Side-chain recognition between a minibinder and alpha-amylase

Alpha-amylase is an enzyme that hydrolyses starch. The target was a sequence from a bilaterian animal, possibly a single domain of the enzyme. Its site comprised mainly beta strands and their adjoining loops, which an 85-residue minibinder faced with two helices and the loop between them.

Target sequence: MVESLSSPSVRNGTDMNDWWDNGNNQIAFCRGDRGFITINNDGYDLKETLQTCLSAGTYCDVISGSKEGGSCTGKTVTVNGDGTAYIEITTMEEDGVLAIHAKVRIMA

Starting binder: DDDDEDEIEAIIFLLIMFIQFFENGQFQLLPPQQRSKFLKVLEKLVGMMEDYLDTDDVDDETRERITTMLKIAKYFIKQIKELLQ

Predicted structure:
């Protein structure tokens, strides 16, 4: 039995256990309930609903911008009650990485 | 201010996640192009920490933590650059 068949993106993680990939060069993982990273290095957009392991809320991507006064200067990520969020990283983006953390959650 | 402190804590945690990814052997499984992006993101996080240290608002405990993380991060950046050559 190959563990890659049970995609980590649909399970709550503990450390780096919520691994997800598309079988190519798009990956995501979280650590505990505090940090989530997604990387797109394919020649097509990443558009996925992924398990972030974070509490529900809106988070600022620290790669594309910062958190300022209750808003984000870059991309935002809205995490649902089950910890999942729609993640989009297009091929037009320079960095190809999105990263969020519990501390960059904005106030509703 | 509080937003800056929250952001620096997030950056430090994310840097640790990248370092753990490298230490777990997962970096060597990445395609070459993704390895280069990994390095660029690490360098971006280091730059954000250095910018934060240039402010006058950093208490001694936080300055020590960031300085320690910078030393560790720069060590891993050097190792990664050598692998990419």
């Amino acid at each position: 039995m190959v563990e890659s068949l049970s995609s980590p993106s649909v399970r709550n993680g503990t450390d780096m256990n919520d691994w997800w990939d598309n079988g190519n060069n798009q990956i995501a993982f979280c650590r505990g309930d505090r940090g989530f990273i997604t990387i797109n290095n394919d020649g097509y957009d990443l558009k996925e609903t992924l398990q972030t392991c974070l509490s529900a809320g809106t988070y600022c991507d620290v790669i594309s911008g910062s958190k300022e006064g209750g808003s984000c200067t870059g991309k935002t990520v809205t995490v649902n009650g089950d910890g999942t969020a729609y993640i989009e990283i297009t091929t037009m983006e320079e960095d190809g990485v999105l990263a969020i953390h519990a501390k960059v959650r904005i106030m509703a | 201010d509080d937003d800056d402190e929250d952001e620096i804590e997030a950056i430090i945690f994310l840097l640790i996640m990248f370092i753990q990814f490298f230490e777990n052997g997962q970096f060597q499984l990445l395609p070459p192009q993704q390895r280069s992006k990994f390095l660029k993101v690490l360098e971006k996080l280091v730059g954000m920490m250095e910018d934060y240290l240039d402010t006058d608002d950093v208490d001694d405990e936080t300055r020590e933590r960031i300085t320690t993380m910078l030393k560790i991060a720069k060590y891993f950046i050097k190792q990664i650059k050598e692998l990419l050559q």

All structures and changes in binding described here were predicted, not measured. Each round made two substitutions in the binder and was compared with the reference, the best design up to that point.

1. L14N with K37R was expected to reduce affinity greatly, leaving the starting design as the reference. On the binder's first helix, L14 had packed against target I37, V62 and A99; on the second, K37 had hydrogen-bonded to the backbone of target N40. A polar amide plausibly suited the hydrophobic patch poorly, but the variant could not be placed reliably, so its contacts offered no explanation.

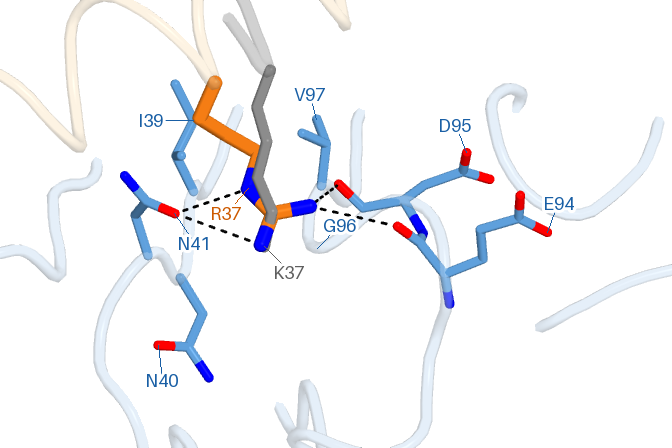
K37R near target N40 and N41, with the old side chain gray, the new one orange and target residues blue. In every panel, a dashed line is a polar contact in that particular model; the text counts only contacts that most of the models share.

2. E7K and P31K brought a large predicted gain in affinity, and both entered the reference. On the first helix, E7 had only rested against target S66, whereas lysine also reached V62 and hydrogen-bonded to S66 and the G65 backbone. In the binder's loop, K31 exchanged proline's packing on target N25 for a hydrogen bond to the G23 backbone. Both lysines supplied donors that the old residues lacked, a likely shared benefit.

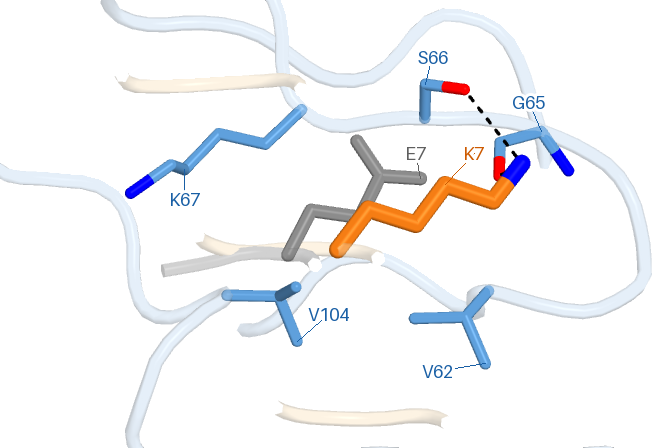
E7K beside target V62, G65 and S66.

3. Q26P with Q34M was expected to enhance affinity, and the pair was carried forward. Binder loop residue Q26 had lacked a stable contact, while proline lay against target W19. On the second helix, M34 gave up glutamine's hydrogen bond to the target N24 backbone but extended its packing from N25 and I27 to I39 and N41. Added nonpolar contact apparently outweighed the lost bond.

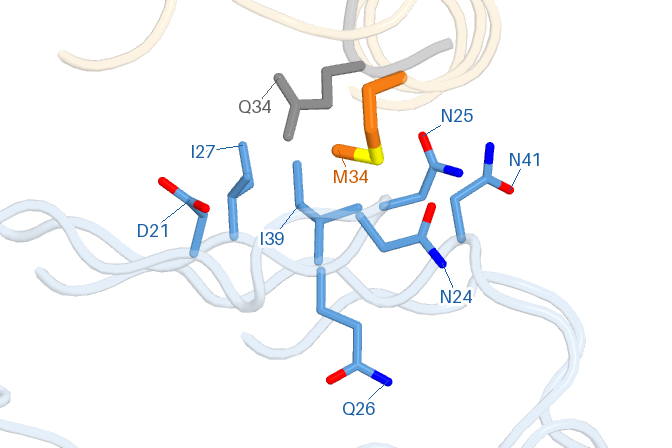
Q34M among target N25, I27, I39 and N41.

4. Predicted affinity fell with M17L and N24L, and the reference stood. Midway along the first helix, M17 had spanned target F29, C30, R31, G35 and I37. The shorter, branched leucine missed the last two, suggesting that reach mattered as well as hydrophobicity. Binder position 24, previously without a steady partner, merely grazed target N12.

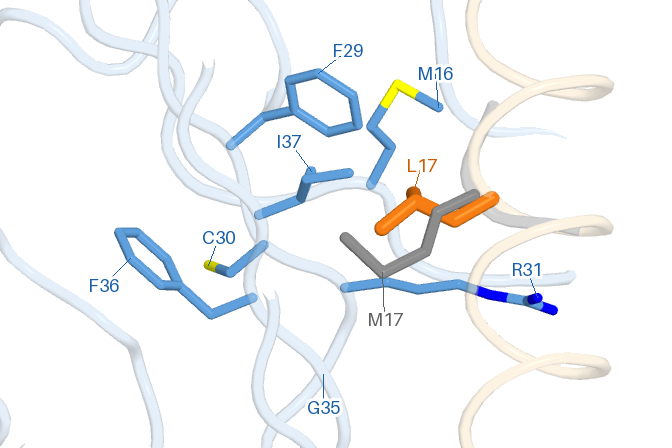
M17L against target F29, C30, R31, G35 and I37.

5. F13M and K31I were rejected, with affinity expected to drop sharply. The ring of binder F13 had covered target R31, R34, G35 and H101, of which methionine retained only H101. Binder I31 packed on target N25 but could not reproduce lysine's hydrogen bond, by then made to target N24. Either uncompensated loss could have contributed.

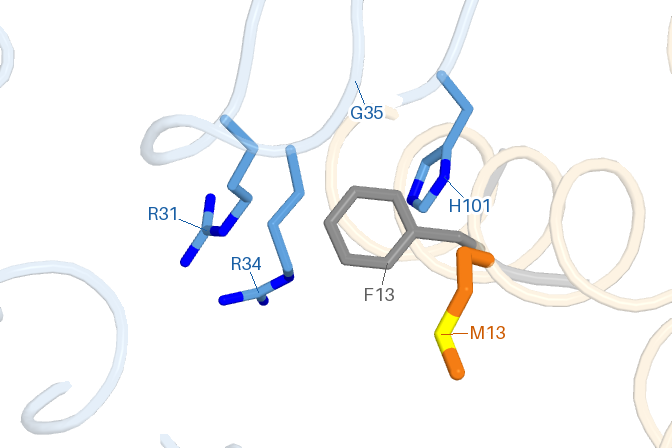
F13M near target R31, R34, G35 and H101.

6. D3E with F21L lowered the expected affinity and was not kept. Near the binder's N-terminus, E3 preserved the hydrogen bond to the target G69 backbone but lost the salt bridge to K67, despite its unchanged charge. Binder L21 still touched target F29 and traded M16 for W19. Altered salt-bridge geometry or the missing aromatic ring may have been responsible.

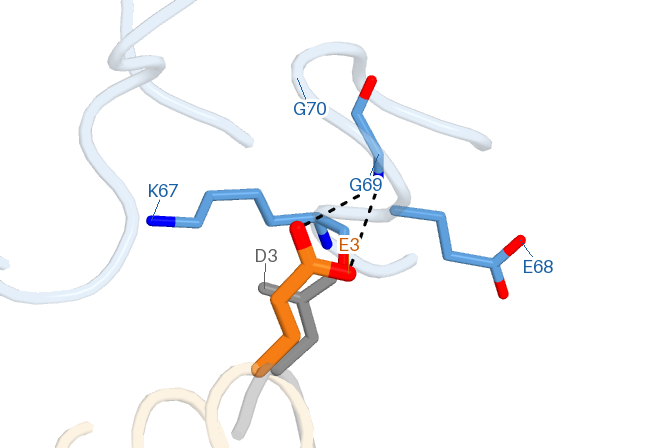
D3E beside target K67, E68 and G69.

7. K7L and N24D were also expected to reduce affinity, so the reference remained. Leucine still packed on target V62 and S66 but could not form lysine's hydrogen bonds to S66 and the V62 and G65 backbones. Binder D24 additionally placed a negative charge near target D15, probably causing repulsion.

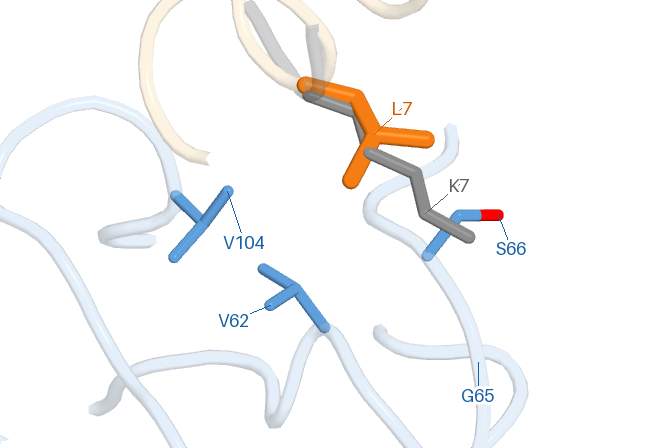
K7L next to target V62, G65 and S66.

8. Pairing K7L with A10M gave a decline in predicted affinity, and neither was adopted. On the first helix, M10 extended alanine's contact with target H101 to V62, K103 and V104. However, L7 had no lasting partner, and binder D3 lost its hold on target K67 and G69. The extra bulk may have displaced the start of the helix.

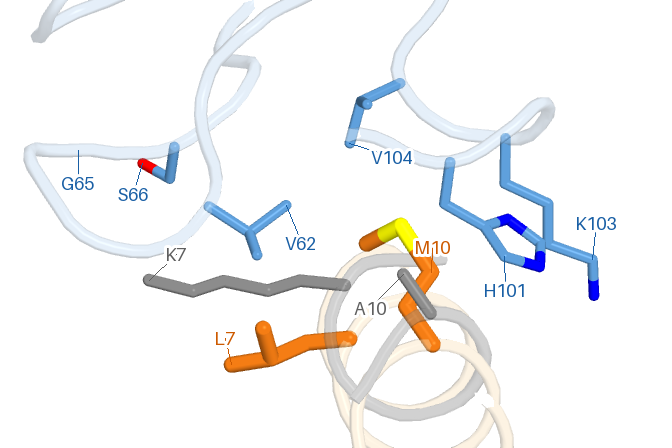
A10M and K7L near target V62, S66, H101, K103 and V104.

9. A10N with K37Q was expected to reduce affinity greatly and was discarded. Binder N10 hydrogen-bonded to target H101 and touched V62, but binder D3 again disengaged. Q37 kept lysine's hydrogen bond to the target D95 backbone while losing its packing on I39. Removing a positive charge beside the acidic target loop may have added to the cost.

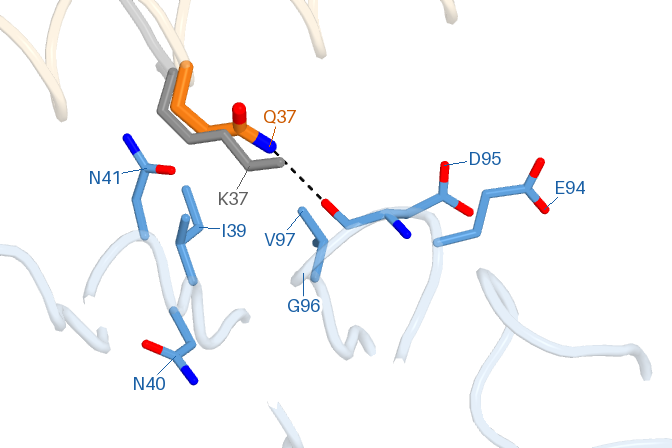
K37Q near target I39, N41, E94 and D95.

10. Q20D and N24E left predicted affinity essentially unchanged, and the reference was retained. On the first helix, D20 replaced glutamine's hydrogen bond and packing with a salt bridge to the same target residue, R31. Binder E24 formed another with target R11. Exposed ion pairs often barely repay the cost of shedding water, which could explain the absence of a gain.

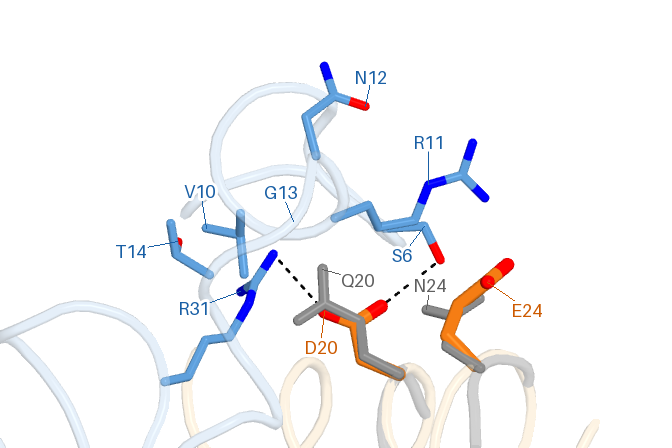
Q20D and N24E with target R11 and R31.

11. A reduction in affinity was predicted for M17Q with M48V, which were set aside. Of methionine's partners, Q17 kept only target R31, and binder Q20 lost its grip on that arginine. On the second helix, V48 gave up only a marginal contact with target V62. The polar residue at position 17 therefore seemed the likelier cause.

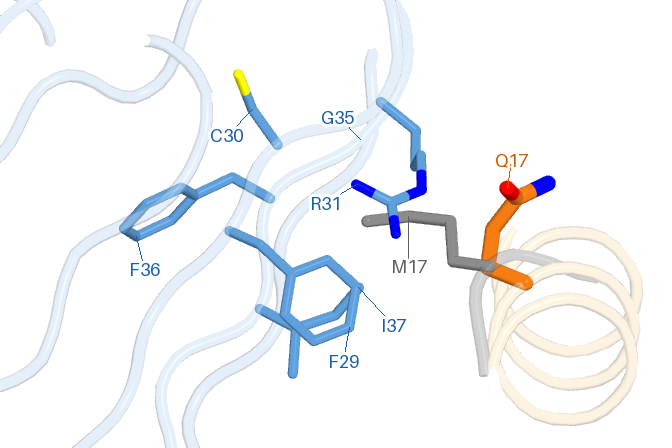
M17Q facing target F29, R31 and I37.

12. With D3G and K37P, expected affinity fell steeply, and the reference held. Glycine lost the salt bridge to target K67 and the hydrogen bond to G69. Proline still touched target N41 but no longer engaged I39 or D95. Lacking a backbone amide hydrogen, it may also have distorted the second helix.

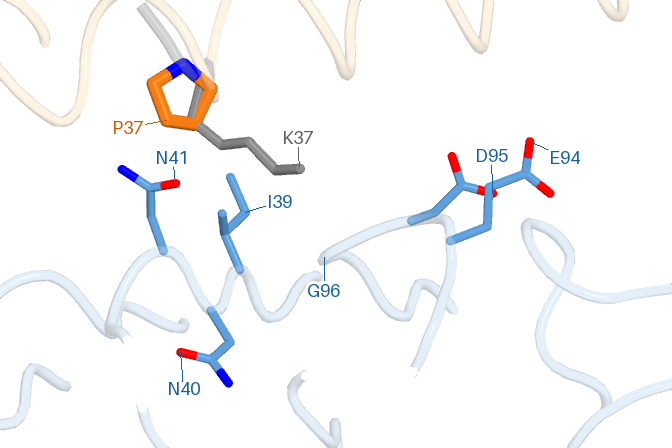
K37P near target I39, N41 and D95.

13. Q20Y with K44H was expected to reduce affinity and went no further. Tyrosine scarcely reached target R31, to which glutamine had hydrogen-bonded. On the second helix, H44 stayed against target I63 but lost lysine's salt bridge to D95, consistent with a shorter, largely uncharged side chain.

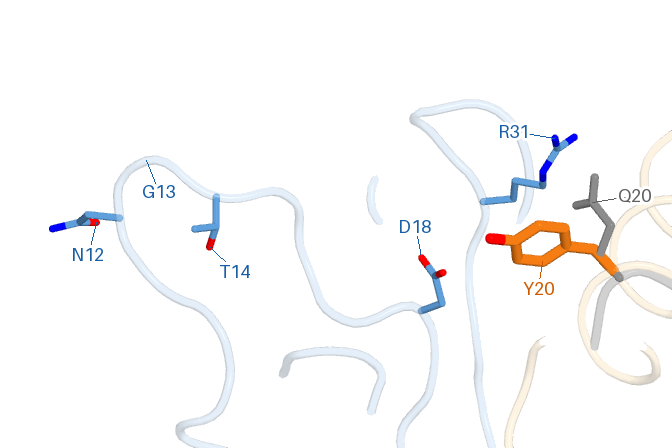
Q20Y beside target R31.

14. A10T and F13E made no appreciable difference to predicted affinity and did not displace the reference. The compact T10 touched target V62 as well as H101. E13 lost the ring's packing on target R31 and G35 but formed a salt bridge with R34 and a hydrogen bond to H101. Unlike methionine, glutamate appeared to offer polar compensation at this basic patch.

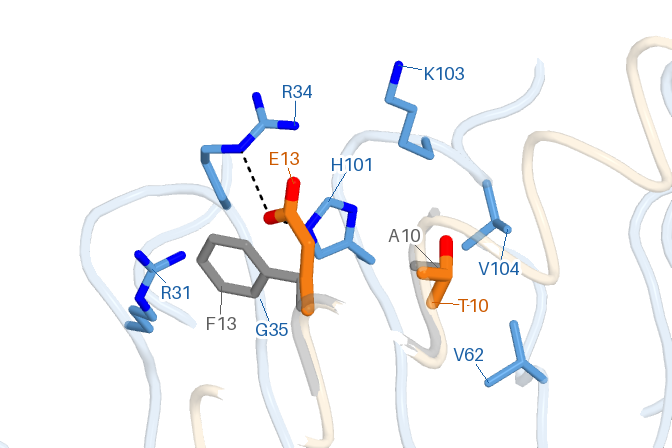
F13E and A10T near target R34, V62 and H101.

15. D6N with F18A was expected to enhance affinity, and this design became the reference. Both first-helix residues lost contacts: N6 kept target K103 but not the salt bridge to K67, while A18 only brushed F29 and I37, where phenylalanine had packed on I37 and I39. Meanwhile, binder M17, F21 and F38 gained contacts with target F36, I27 and F29, respectively. Removing the ring may have let its neighbours settle, although neither substitution was tested alone.

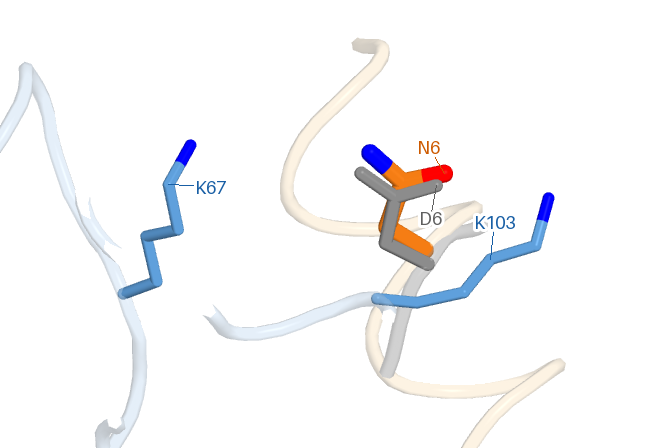
D6N near target K67 and K103.

16. Against that reference, K7L with L14V weakened predicted binding and was dropped. L7 again lacked the hydrogen bonds to target G65 and S66. The shorter V14 retained target A99 but lost G35 and I37, and binder F21 and F38 lost their recently gained contacts, suggesting a looser hydrophobic centre.

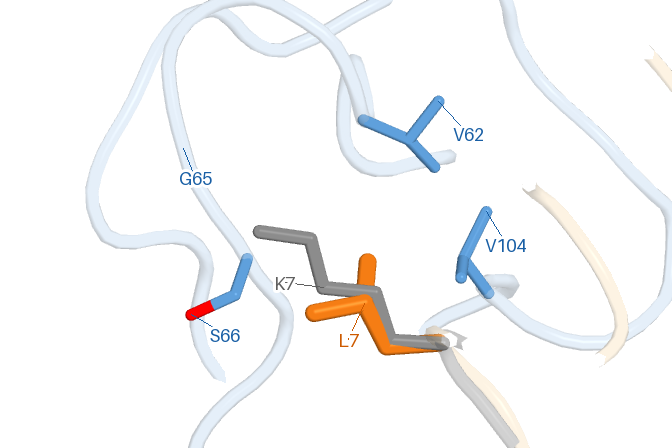
K7L alongside target V62, G65 and S66.

17. F13E with L45F was expected to leave affinity about the same, so the reference was unchanged. E13 once more engaged target R34 and H101. On the second helix, F45 packed on target I37 and I63, where leucine had hardly touched I63. Binder L30 lost contact with target W19, and the gains and losses may have cancelled.

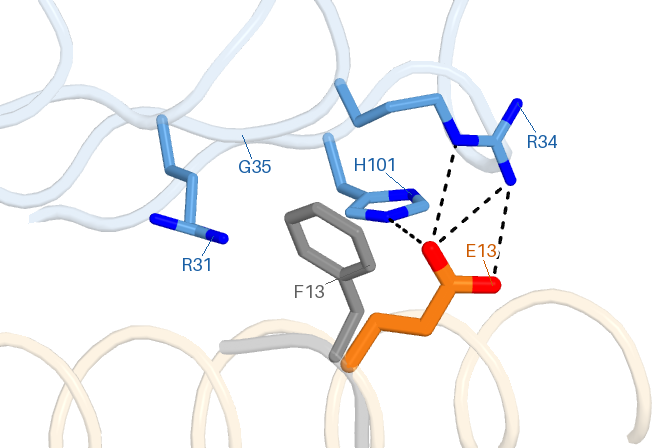
F13E with target R34 and H101.

The best design overall came from round 15. It carried D6N, E7K, F18A, Q26P, P31K and Q34M, and its expected affinity was far above that of the starting binder, with a confidently modelled interface.

Final binder: DDDDENKIEAIIFLLIMAIQFFENGPFQLLKPQMRSKFLKVLEKLVGMMEDYLDTDDVDDETRERITTMLKIAKYFIKQIKELLQ

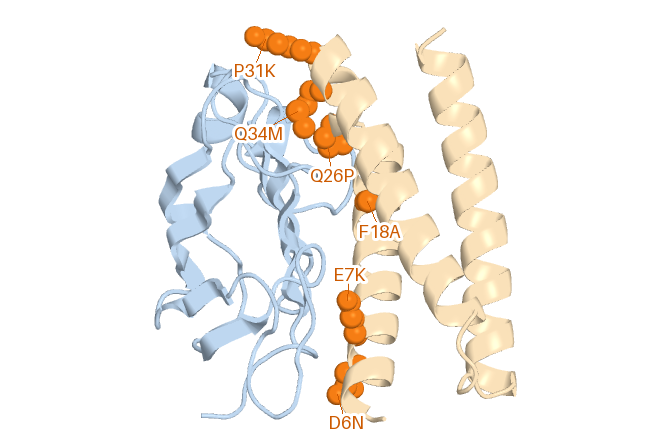
The final complex, with the target pale blue, the binder pale orange and side chains that differ from the start as orange spheres.

Although substitutions were always paired, the predictions favored a recognizable pattern. At the centre, binder L14, M17, F21 and M34 supplied nonpolar side chains long enough to cover target I27, F29, I37, I39 and A99, with P26 against target W19 and a small residue at binder position 18. Around them, the preferred contacts were polar: binder D3 with target K67, K7 with G65 and S66, K31 with N24, and K37 and K44 with D95. Binder position 13 accepted phenylalanine or glutamate near target R34 and H101, position 20 glutamine or aspartate beside target R31, and position 10 alanine or threonine.

The predictions disfavored designs with shorter or polar residues at binder positions 14 and 17, side chains larger than threonine at 10, or replacements for the interface lysines, especially proline within the second helix. New salt bridges or broader packing did not by themselves ensure a gain in expected affinity.